Client: My target is the phage XkdN-like tail assembly chaperone (TAC) from Eubacteriales: MSKKLTIKELLAQKEQLKNKKAKVVDLYIESLDAEIAVVTPSTSIILEAQAEGERDAVRADTYLIFNSVKEPNLKDVELQKAYGCVEPLDIVEKIFLPGEISSIASEIMKLAGYGSVVSRAGKEVKN

My starting design is a 63-residue minibinder: MSRMLREFLAFFDADLVERAAKRHPEKVREFLEEADRGLEQGAFLKYYFKFNAILEQVEREEQ

Predicted structure:
């Protein structure tokens, strides 16, 4: 069923792999009846989010979301002002419910390849 | 167990989680109870990194 990955195949797939890393994914937010667009966070963003979480657990998720949402622009000054943000990250808790924050962070981490996307070869699946 | 906790655990190797629960049953149980409450409060990454550290400790102990 599966085949071994080759250098020839990697060279042939170069453009497709490049597009995969640039992928924008839409997430539907039920409370807002609208979609947001998210991108794969860099390793540095994930590590910085972890560091922010040392200060306060919710800050890790809000940092990740703030830096991974492409649309809408959460950094927009007029938006920040309208929601009474004291610091930029405040916007995330102002627009998303606590459970949504966890769920959005989870989906963003899946984009980065977390969540059991690698398994040992030869594992059989029974009916 | 809550839907959020079940989805959280899917981020990890089920065999490793089972081994961790056997080696450190109280530590894993206490973590899962805490995570079950905390995931609904917007703290996914806190619990992800905390559980990953527990599992890494178990892997080191098995060497």
């Amino acid at each position: 069923m599966s085949k071994k990955l080759t250098i020839k195949e990697l060279l042939a797939q170069k453009e497709q792999l490049k597009n995969k890393k640039a992928k924008v994914v839409d997430l539907y937010i039920e409370s807002l009846d609208a979609e947001i667009a998210v991108v794969t966070p860099s390793t540095s963003i994930i590590l910085e989010a972890q560091a922010e979480g040392e200060r306060d657990a919710v800050r890790a998720d809000t940092y990740l979301i703030f830096n991974s949402v492409k649309e809408p622009n959460l950094k927009d000054v007029e938006l920040q002002k309208a929601y009474g943000c004291v610091e930029p990250l405040d916007i995330v808790e102002k627009i998303f419910l606590p459970g949504e924050i966890s769920s959005i962070a989870s989906e963003i981490m899946k984009l980065a390849g977390y969540g059991s996307v690698v398994s040992r070869a030869g594992k059989e699946v029974k009916n | 167990m809550s839907r959020m906790l079940r989805e959280f655990l899917a981020f990890f190797d089920a065999d490793l989680v089972e081994r961790a629960a056997k080696r450190h049953p109280e530590k894993v149980r206490e973590f899962l109870e805490e995570a079950d409450r905390g995931l609904e409060q917007g703290a996914f990454l806190k619990y992800y990194f905390k559980f990953n550290a527990i599992l890494e400790q178990v892997e080191r102990e098995e060497q």

Where do the two meet?

Consultant: On a mostly helical surface of the target. The binder's fourth helix lays Phe44, Leu45, Tyr48 and Phe49 across a patch that includes target Gln50, Ala60, Met109 and Tyr114, and its first helix contributes Phe11. The binder's backbone also hydrogen-bonds to target Asp61, Pro98, Gly99 and Ser102. Every structure and binding outcome here is computed, with nothing measured.

Client: Would you expect Phe11Ser to loosen this binder's hold on the target?

Consultant: Yes, the predicted hold loosens greatly. Binder Phe11 rests against target Ser106, Lys110, Tyr114 and Gly115, and with serine there the binder has no reliable placement. Serine is probably too small and polar to replace the ring. The start remains our working design.

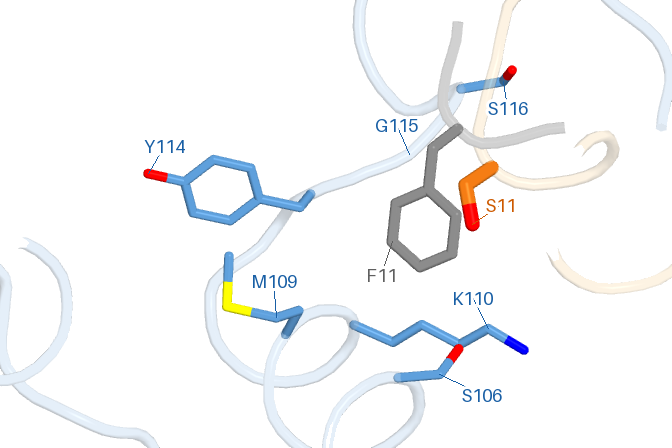
Phe11Ser near target Ser106, Lys110 and Tyr114, with the old side chain gray, the new one orange and target residues blue. Dashes in these pictures mark polar contacts in a single prediction; the discussion ignores those that don't recur across predictions.

Client: What happens to binding if we go with Leu45Val?

Consultant: It is predicted to improve. Leucine touches target Ala60, Leu64 and Met109; valine sits against target Ala49, Ala60 and Asp61, keeping the backbone hydrogen bond to Asp61. Binder Met4, Tyr48 and Phe49 also gain contacts with target Gly99, Met109 and Ile46, respectively, so the shorter side chain may let the binder settle more snugly. Val45 joins the working design.

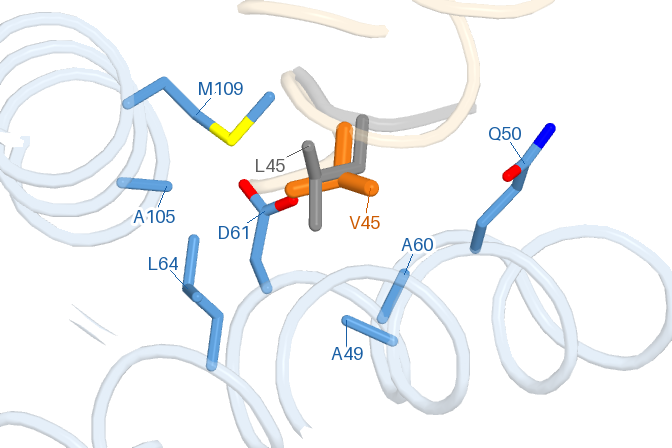
Leu45Val among target Ala49, Ala60, Asp61, Leu64 and Met109.

Client: Is the Glu40Trp mutant a stronger binder?

Consultant: No, it is predicted to be far weaker. Glu40, in the binder's third helix, only grazes target Pro98 and Gly99, and the mutant has no dependable docking arrangement. Tryptophan's bulk may be hard to accommodate at this edge, though the contacts don't establish that.

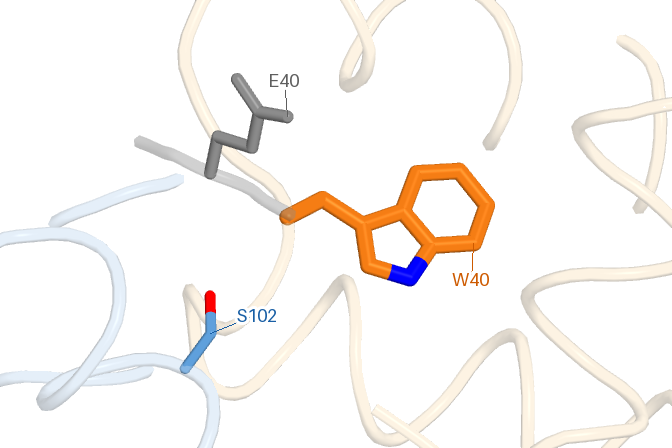
Glu40Trp laid onto the earlier design's pose, near target Ser102.

Client: What does Phe49Trp do to the strength of the complex?

Consultant: Nothing notable in the prediction. Binder Phe49 lies against target Ile46, Gln50, Met109 and Tyr114, and tryptophan retains all but Ile46. A larger aromatic seems tolerated without adding anything, so we keep phenylalanine.

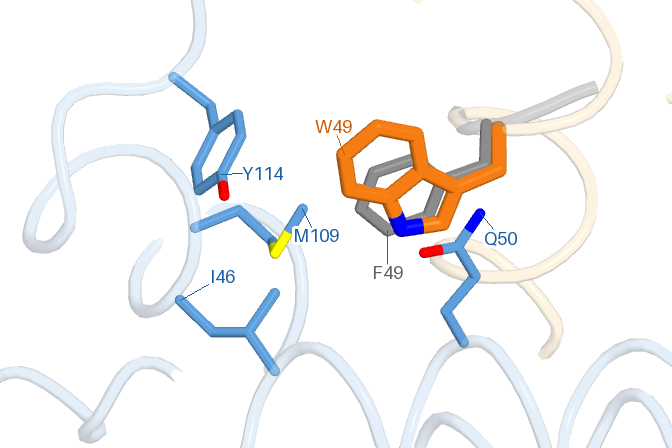
Phe49Trp beside target Ile46, Gln50, Met109 and Tyr114.

Client: Would you expect Ala10Leu/Phe11His to loosen the hold?

Consultant: Yes, I'd expect it to loosen a great deal. Binder Ala10 brushes target Ser116, while leucine finds no lasting partner. His11 hydrogen-bonds to target Ser106 and still meets Lys110, but gives up packing with Tyr114 and Gly115 and a backbone bond to Ser116. Binder Tyr48 gains a hydrogen bond to the target's Gly115 backbone. Lost nonpolar packing is a plausible cause, but the two substitutions can't be separated.

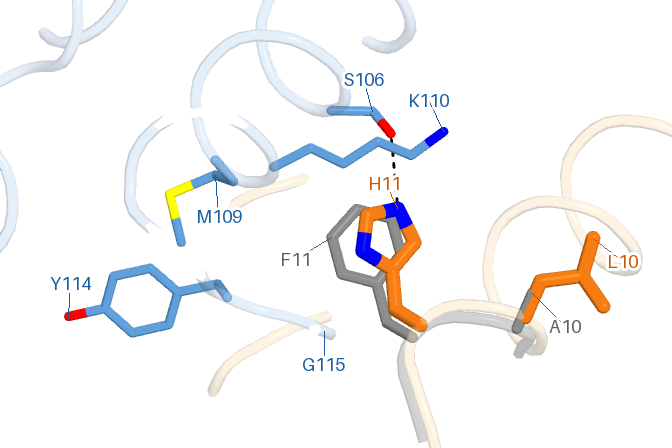
Ala10Leu/Phe11His near target Ser106, Lys110, Tyr114 and Gly115.

Client: What happens to binding with Met4Tyr/Asp13Leu?

Consultant: Predicted binding gets much weaker. Tyrosine in the binder's first helix touches target Gly99 just as methionine does, and binder loop position 13 skims target Ser116 either way. Binder Glu40 even regains a backbone hydrogen bond with target Gly99. The contacts don't explain this loss, and neither substitution stays.

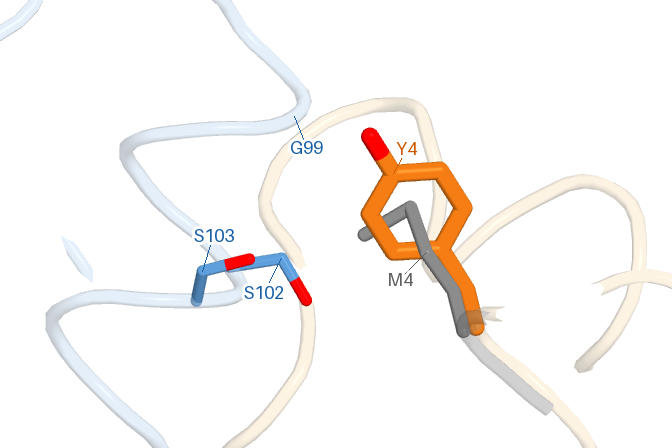
Met4Tyr beside target Gly99, Ser102 and Ser103.

Client: Is the Glu40His mutant a stronger binder?

Consultant: Yes, far stronger by prediction. Yet histidine, like glutamate, hardly reaches target Pro98 and Gly99. Nearby, binder Ala43 gains contact with target Val58 and loses its backbone bond to Asp61. Removing a negative charge without adding tryptophan's bulk might help, but the direct contacts offer no explanation. The working design now carries Leu45Val/Glu40His.

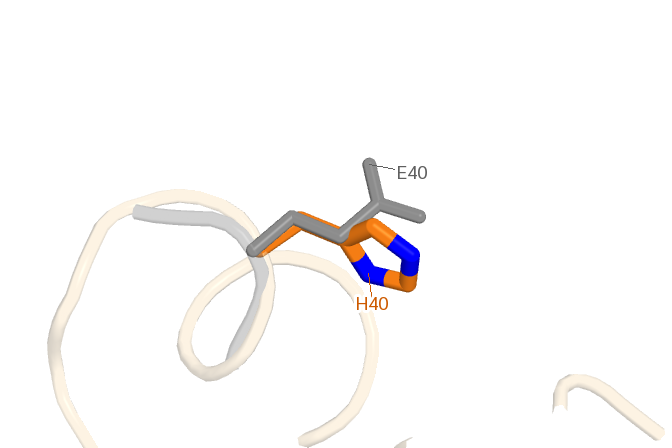
Glu40His, with no target residue close enough to be drawn.

Client: What does Met4Arg/Phe49Leu do to the strength of the complex?

Consultant: It weakens the modelled complex severely. Binder Met4 normally leans on target Gly99, and binder Phe49 on the patch around target Ile46 and Met109; the mutant can't be placed with confidence. Either the added charge or the missing ring could be responsible.

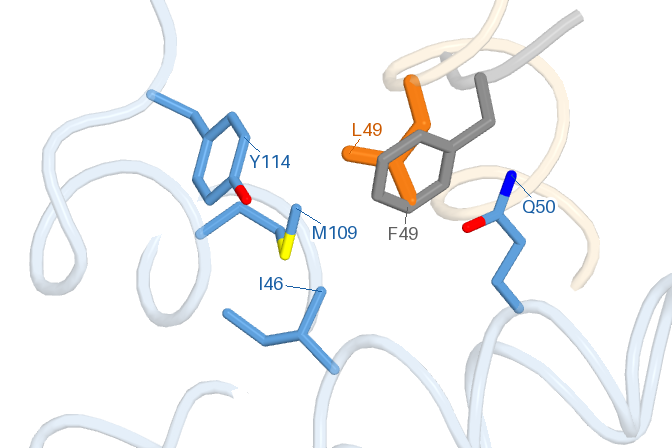
The Phe49Leu substitution of this pair, with target Ile46, Gln50, Met109 and Tyr114.

Client: Would Asn52Lys/Ala53Glu loosen the binder's hold?

Consultant: Yes, the computed hold is far looser. Neither original residue, both in the binder's fourth helix, keeps a steady contact with the target, yet the mutant lacks a convincing bound position. The new charges might disturb the binder's own packing, but that is a guess.

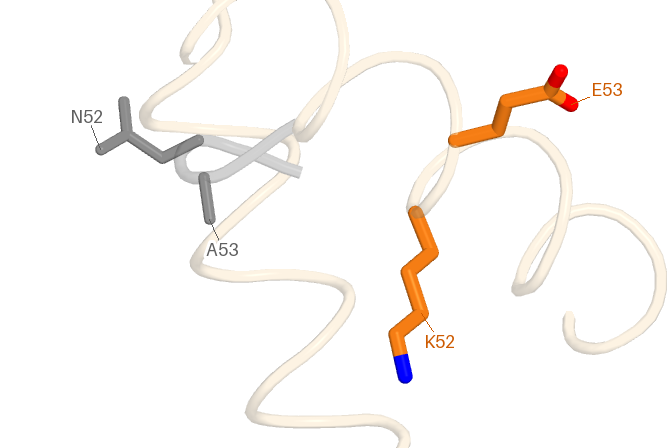
Asn52Lys/Ala53Glu laid onto the earlier design's pose, with no target residue near enough to draw.

Client: What happens to binding if we go with Phe44Lys?

Consultant: It is expected to get much weaker. Binder Phe44 covers Ser102, Ala105, Ser106 and Met109 along one target helix, while its backbone bonds to target Asp61. With lysine, no trustworthy arrangement emerges. Those small residues and the methionine probably form a seat that suits a flat ring and penalizes a buried charge.

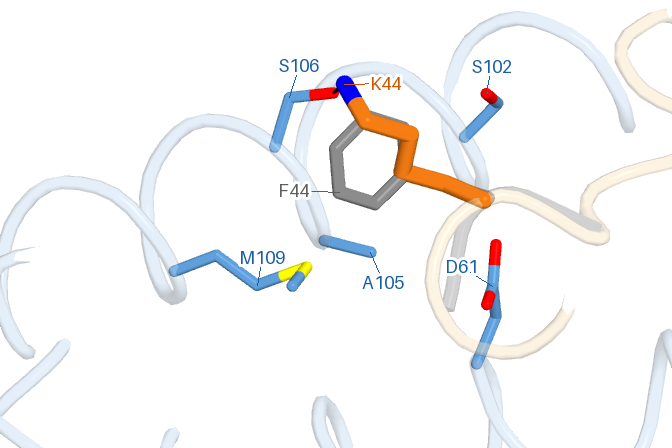
Phe44Lys among target Asp61, Ser102, Ala105, Ser106 and Met109.

Client: Does Phe49Ser make a stronger binder?

Consultant: No, a much weaker one in the prediction. Serine loses target Ile46, Met109 and Tyr114 and scarcely reaches Gln50. Elsewhere, binder Asp13 gains a salt bridge to target Lys123 and binder Val45 meets target Gln50, while binder Ala43 leaves target Val58. The gains apparently can't make up for uncovering the hydrophobic patch.

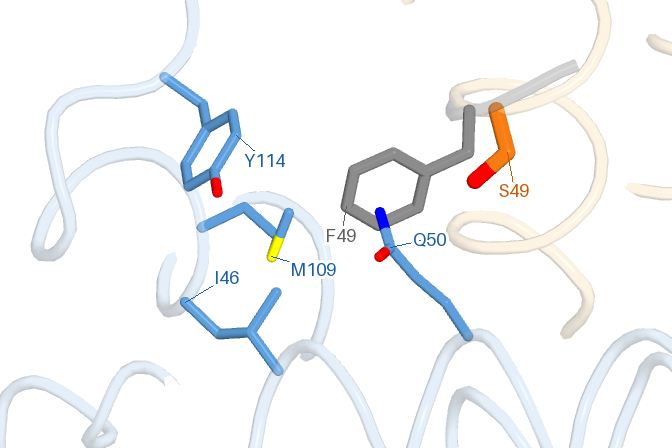
Phe49Ser facing target Ile46, Gln50, Met109 and Tyr114.

Client: What does Phe49Leu alone do to the complex?

Consultant: It is predicted to weaken it sharply. Of phenylalanine's partners, leucine keeps only target Gln50. Being hydrophobic seems insufficient without the reach and broad face of a ring. This substitution could thus account for the Met4Arg/Phe49Leu result, leaving arginine's effect unknown.

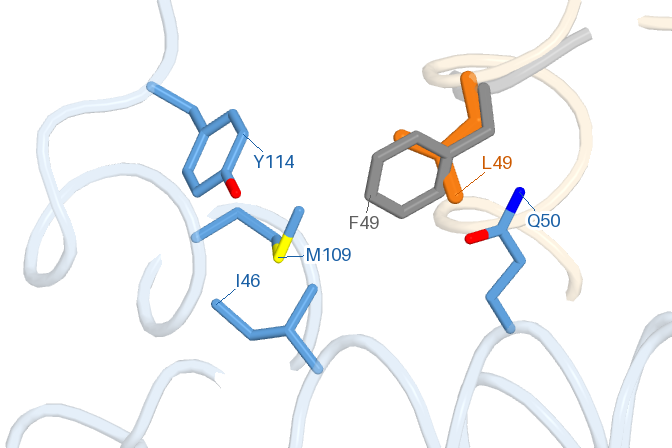
Phe49Leu alone, beside target Ile46, Gln50, Met109 and Tyr114.

Client: Would you expect Phe49Tyr to loosen the hold?

Consultant: Yes, the modelled hold loosens, though less than with serine or leucine. Tyrosine keeps target Gln50 and Met109 but loses Ile46 and Tyr114, and binder Ala43 parts from target Val58. Since the larger tryptophan is tolerated, I suspect the polar hydroxyl more than size. Phe49 stays.

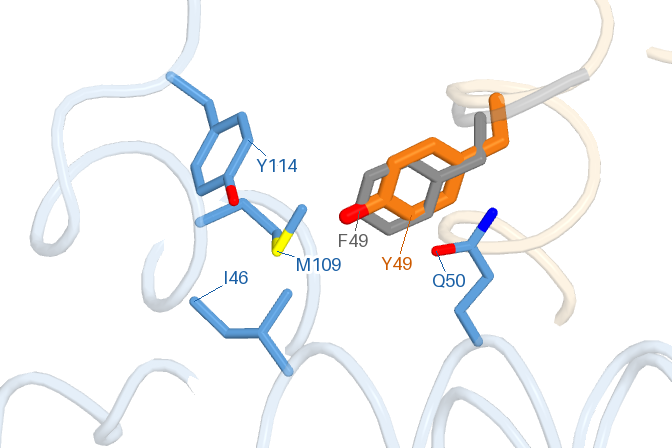
Phe49Tyr near target Ile46, Gln50, Met109 and Tyr114.

Client: And what happens to binding with Phe11Tyr?

Consultant: Computed binding gets weaker. Tyrosine preserves the packing against target Ser106, Lys110, Tyr114 and Gly115, and adds hydrogen bonds to Ser106 and, through its backbone, Ser116. The contacts alone don't explain the decline. Perhaps stripping water from the hydroxyl costs more than the new bonds repay.

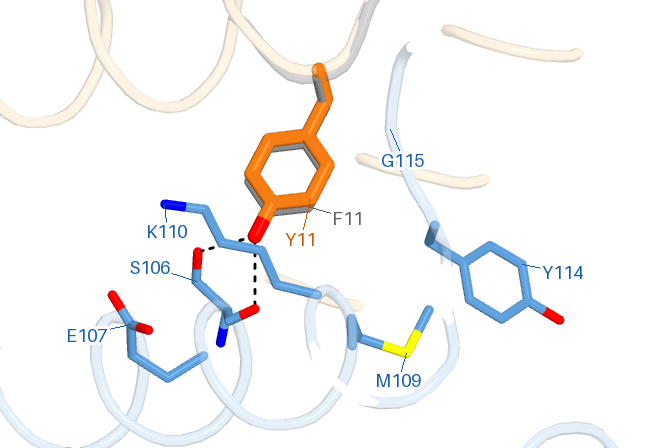
Phe11Tyr among target Ser106, Glu107, Lys110, Tyr114 and Gly115.

Client: Is the Phe44Asn mutant a stronger binder?

Consultant: No, it is expected to be far weaker. The ring that covers target Ala105 and Met109 is gone, and the binder's placement becomes uncertain. Asparagine is neutral, so lysine's charge is probably not the whole story at this position: both substitutions remove a broad nonpolar surface.

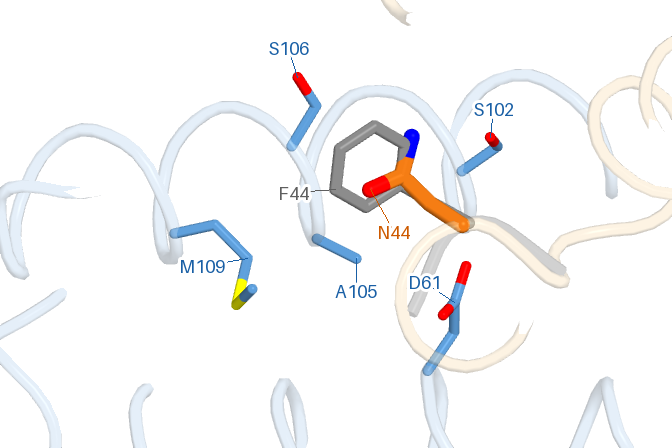
Phe44Asn beside target Asp61, Ser102, Ala105, Ser106 and Met109.

Client: What does Gly38Ala/Lys50Glu do to the strength of the complex?

Consultant: It strengthens the predicted complex. Binder Gly38 only brushes target Ser102, alanine there has no consistent contact, and binder position 50 has none before or after. The benefit may be indirect: alanine favors a helix more than glycine and could steady the third one, while glutamate reverses a charge on the fourth. Neither can be credited alone, and both enter the working design.

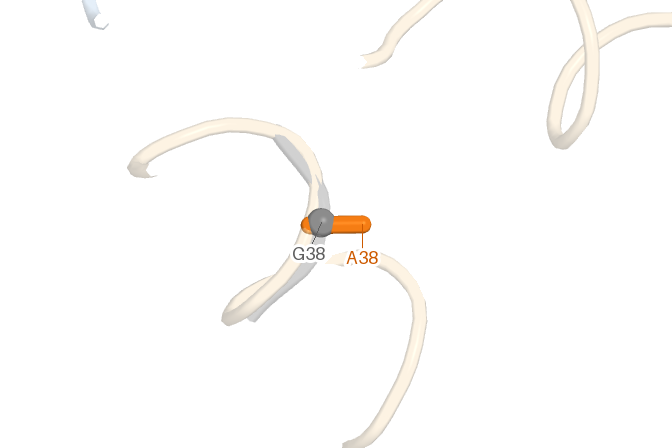
Gly38Ala, with no target residue within drawing distance.

Client: Would you expect Phe11Lys/Val45Tyr to loosen the hold?

Consultant: Yes, the prediction is a drastic loosening, with no well-defined bound arrangement. Lysine removes the ring lying against target Lys110 and Tyr114 and brings like charges together. Tyrosine puts a large ring where valine fits against target Ala60 and Asp61. Either could do the damage.

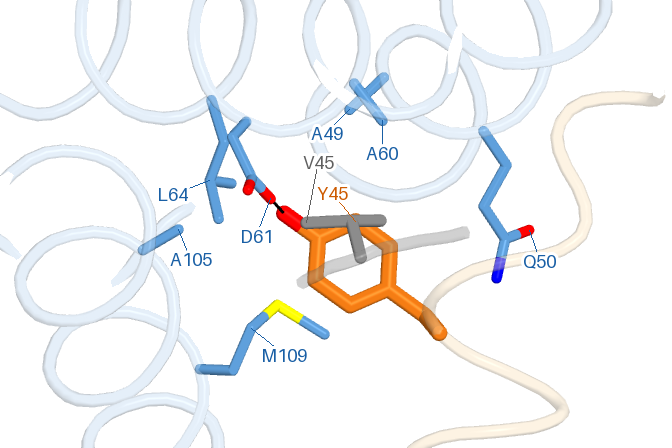
Val45Tyr among target Ala49, Ala60, Asp61, Leu64 and Met109.

Client: What happens to binding if we go with Gly42Tyr/Phe44Val?

Consultant: Modelled binding gets far weaker. Gly42, in a binder loop, shares a backbone hydrogen bond with target Pro98, and binder Phe44 spans the surface from target Ser102 to Met109. The mutant has no credible placement. Tyrosine may crowd the turn, and valine may be too short to replace the ring, but their shares are unknown.

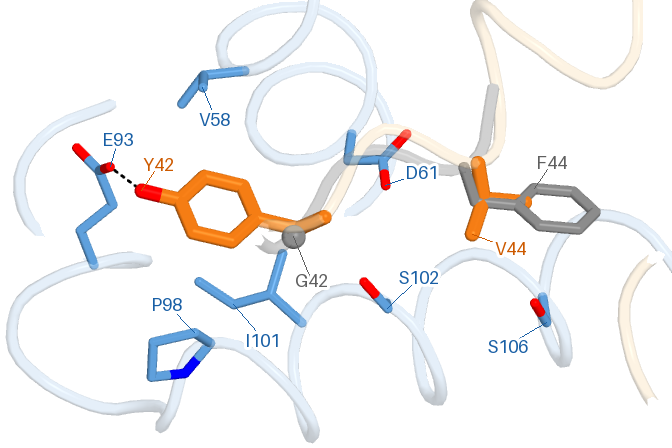
Gly42Tyr/Phe44Val near target Asp61, Pro98, Ile101, Ser102 and Ser106.

Client: Which design comes out best overall?

Consultant: The one carrying Gly38Ala/Glu40His/Leu45Val/Lys50Glu. It is predicted to bind far better than the start, and its interface is modelled with confidence. Its sequence is: MSRMLREFLAFFDADLVERAAKRHPEKVREFLEEADRALHQGAFVKYYFEFNAILEQVEREEQ

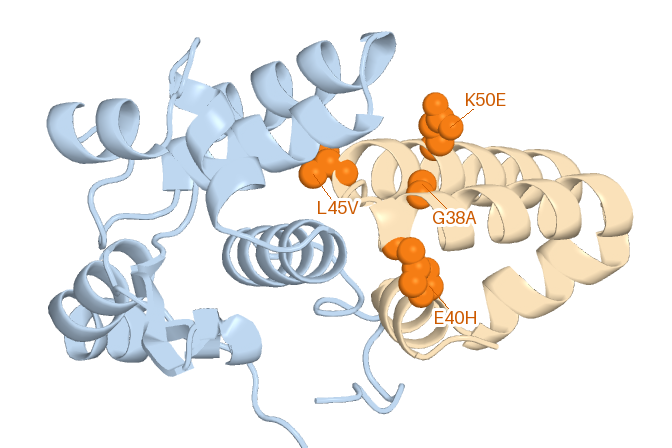
The whole final complex, with the target pale blue, the binder pale orange and the side chains that differ from the start as orange spheres.

Client: So what does this target want from a binder?

Consultant: The predictions favor nonpolar aromatic rings at binder positions 11, 44 and 49. Phe11 lies against target Lys110 and Tyr114, Phe44 over target Ala105 and Met109, and Phe49 across target Ile46, Gln50, Met109 and Tyr114, with binder Tyr48 alongside. Tryptophan does about as well at 49. At binder position 45, compact valine is preferred to leucine. Backbone hydrogen bonds to target Asp61, Pro98 and Ser102 hold the turn into the fourth helix against the site.

Outside that core, the predictions favor histidine at binder position 40 and the Ala38/Glu50 pair, for reasons the contacts leave open. They argue against tryptophan at 40 and the pairs Met4Tyr/Asp13Leu and Asn52Lys/Ala53Glu. Above all, they disfavor trading the key phenylalanines for small, polar or charged residues. Even leucine at 49, or tyrosine at 11 or 49, costs predicted binding.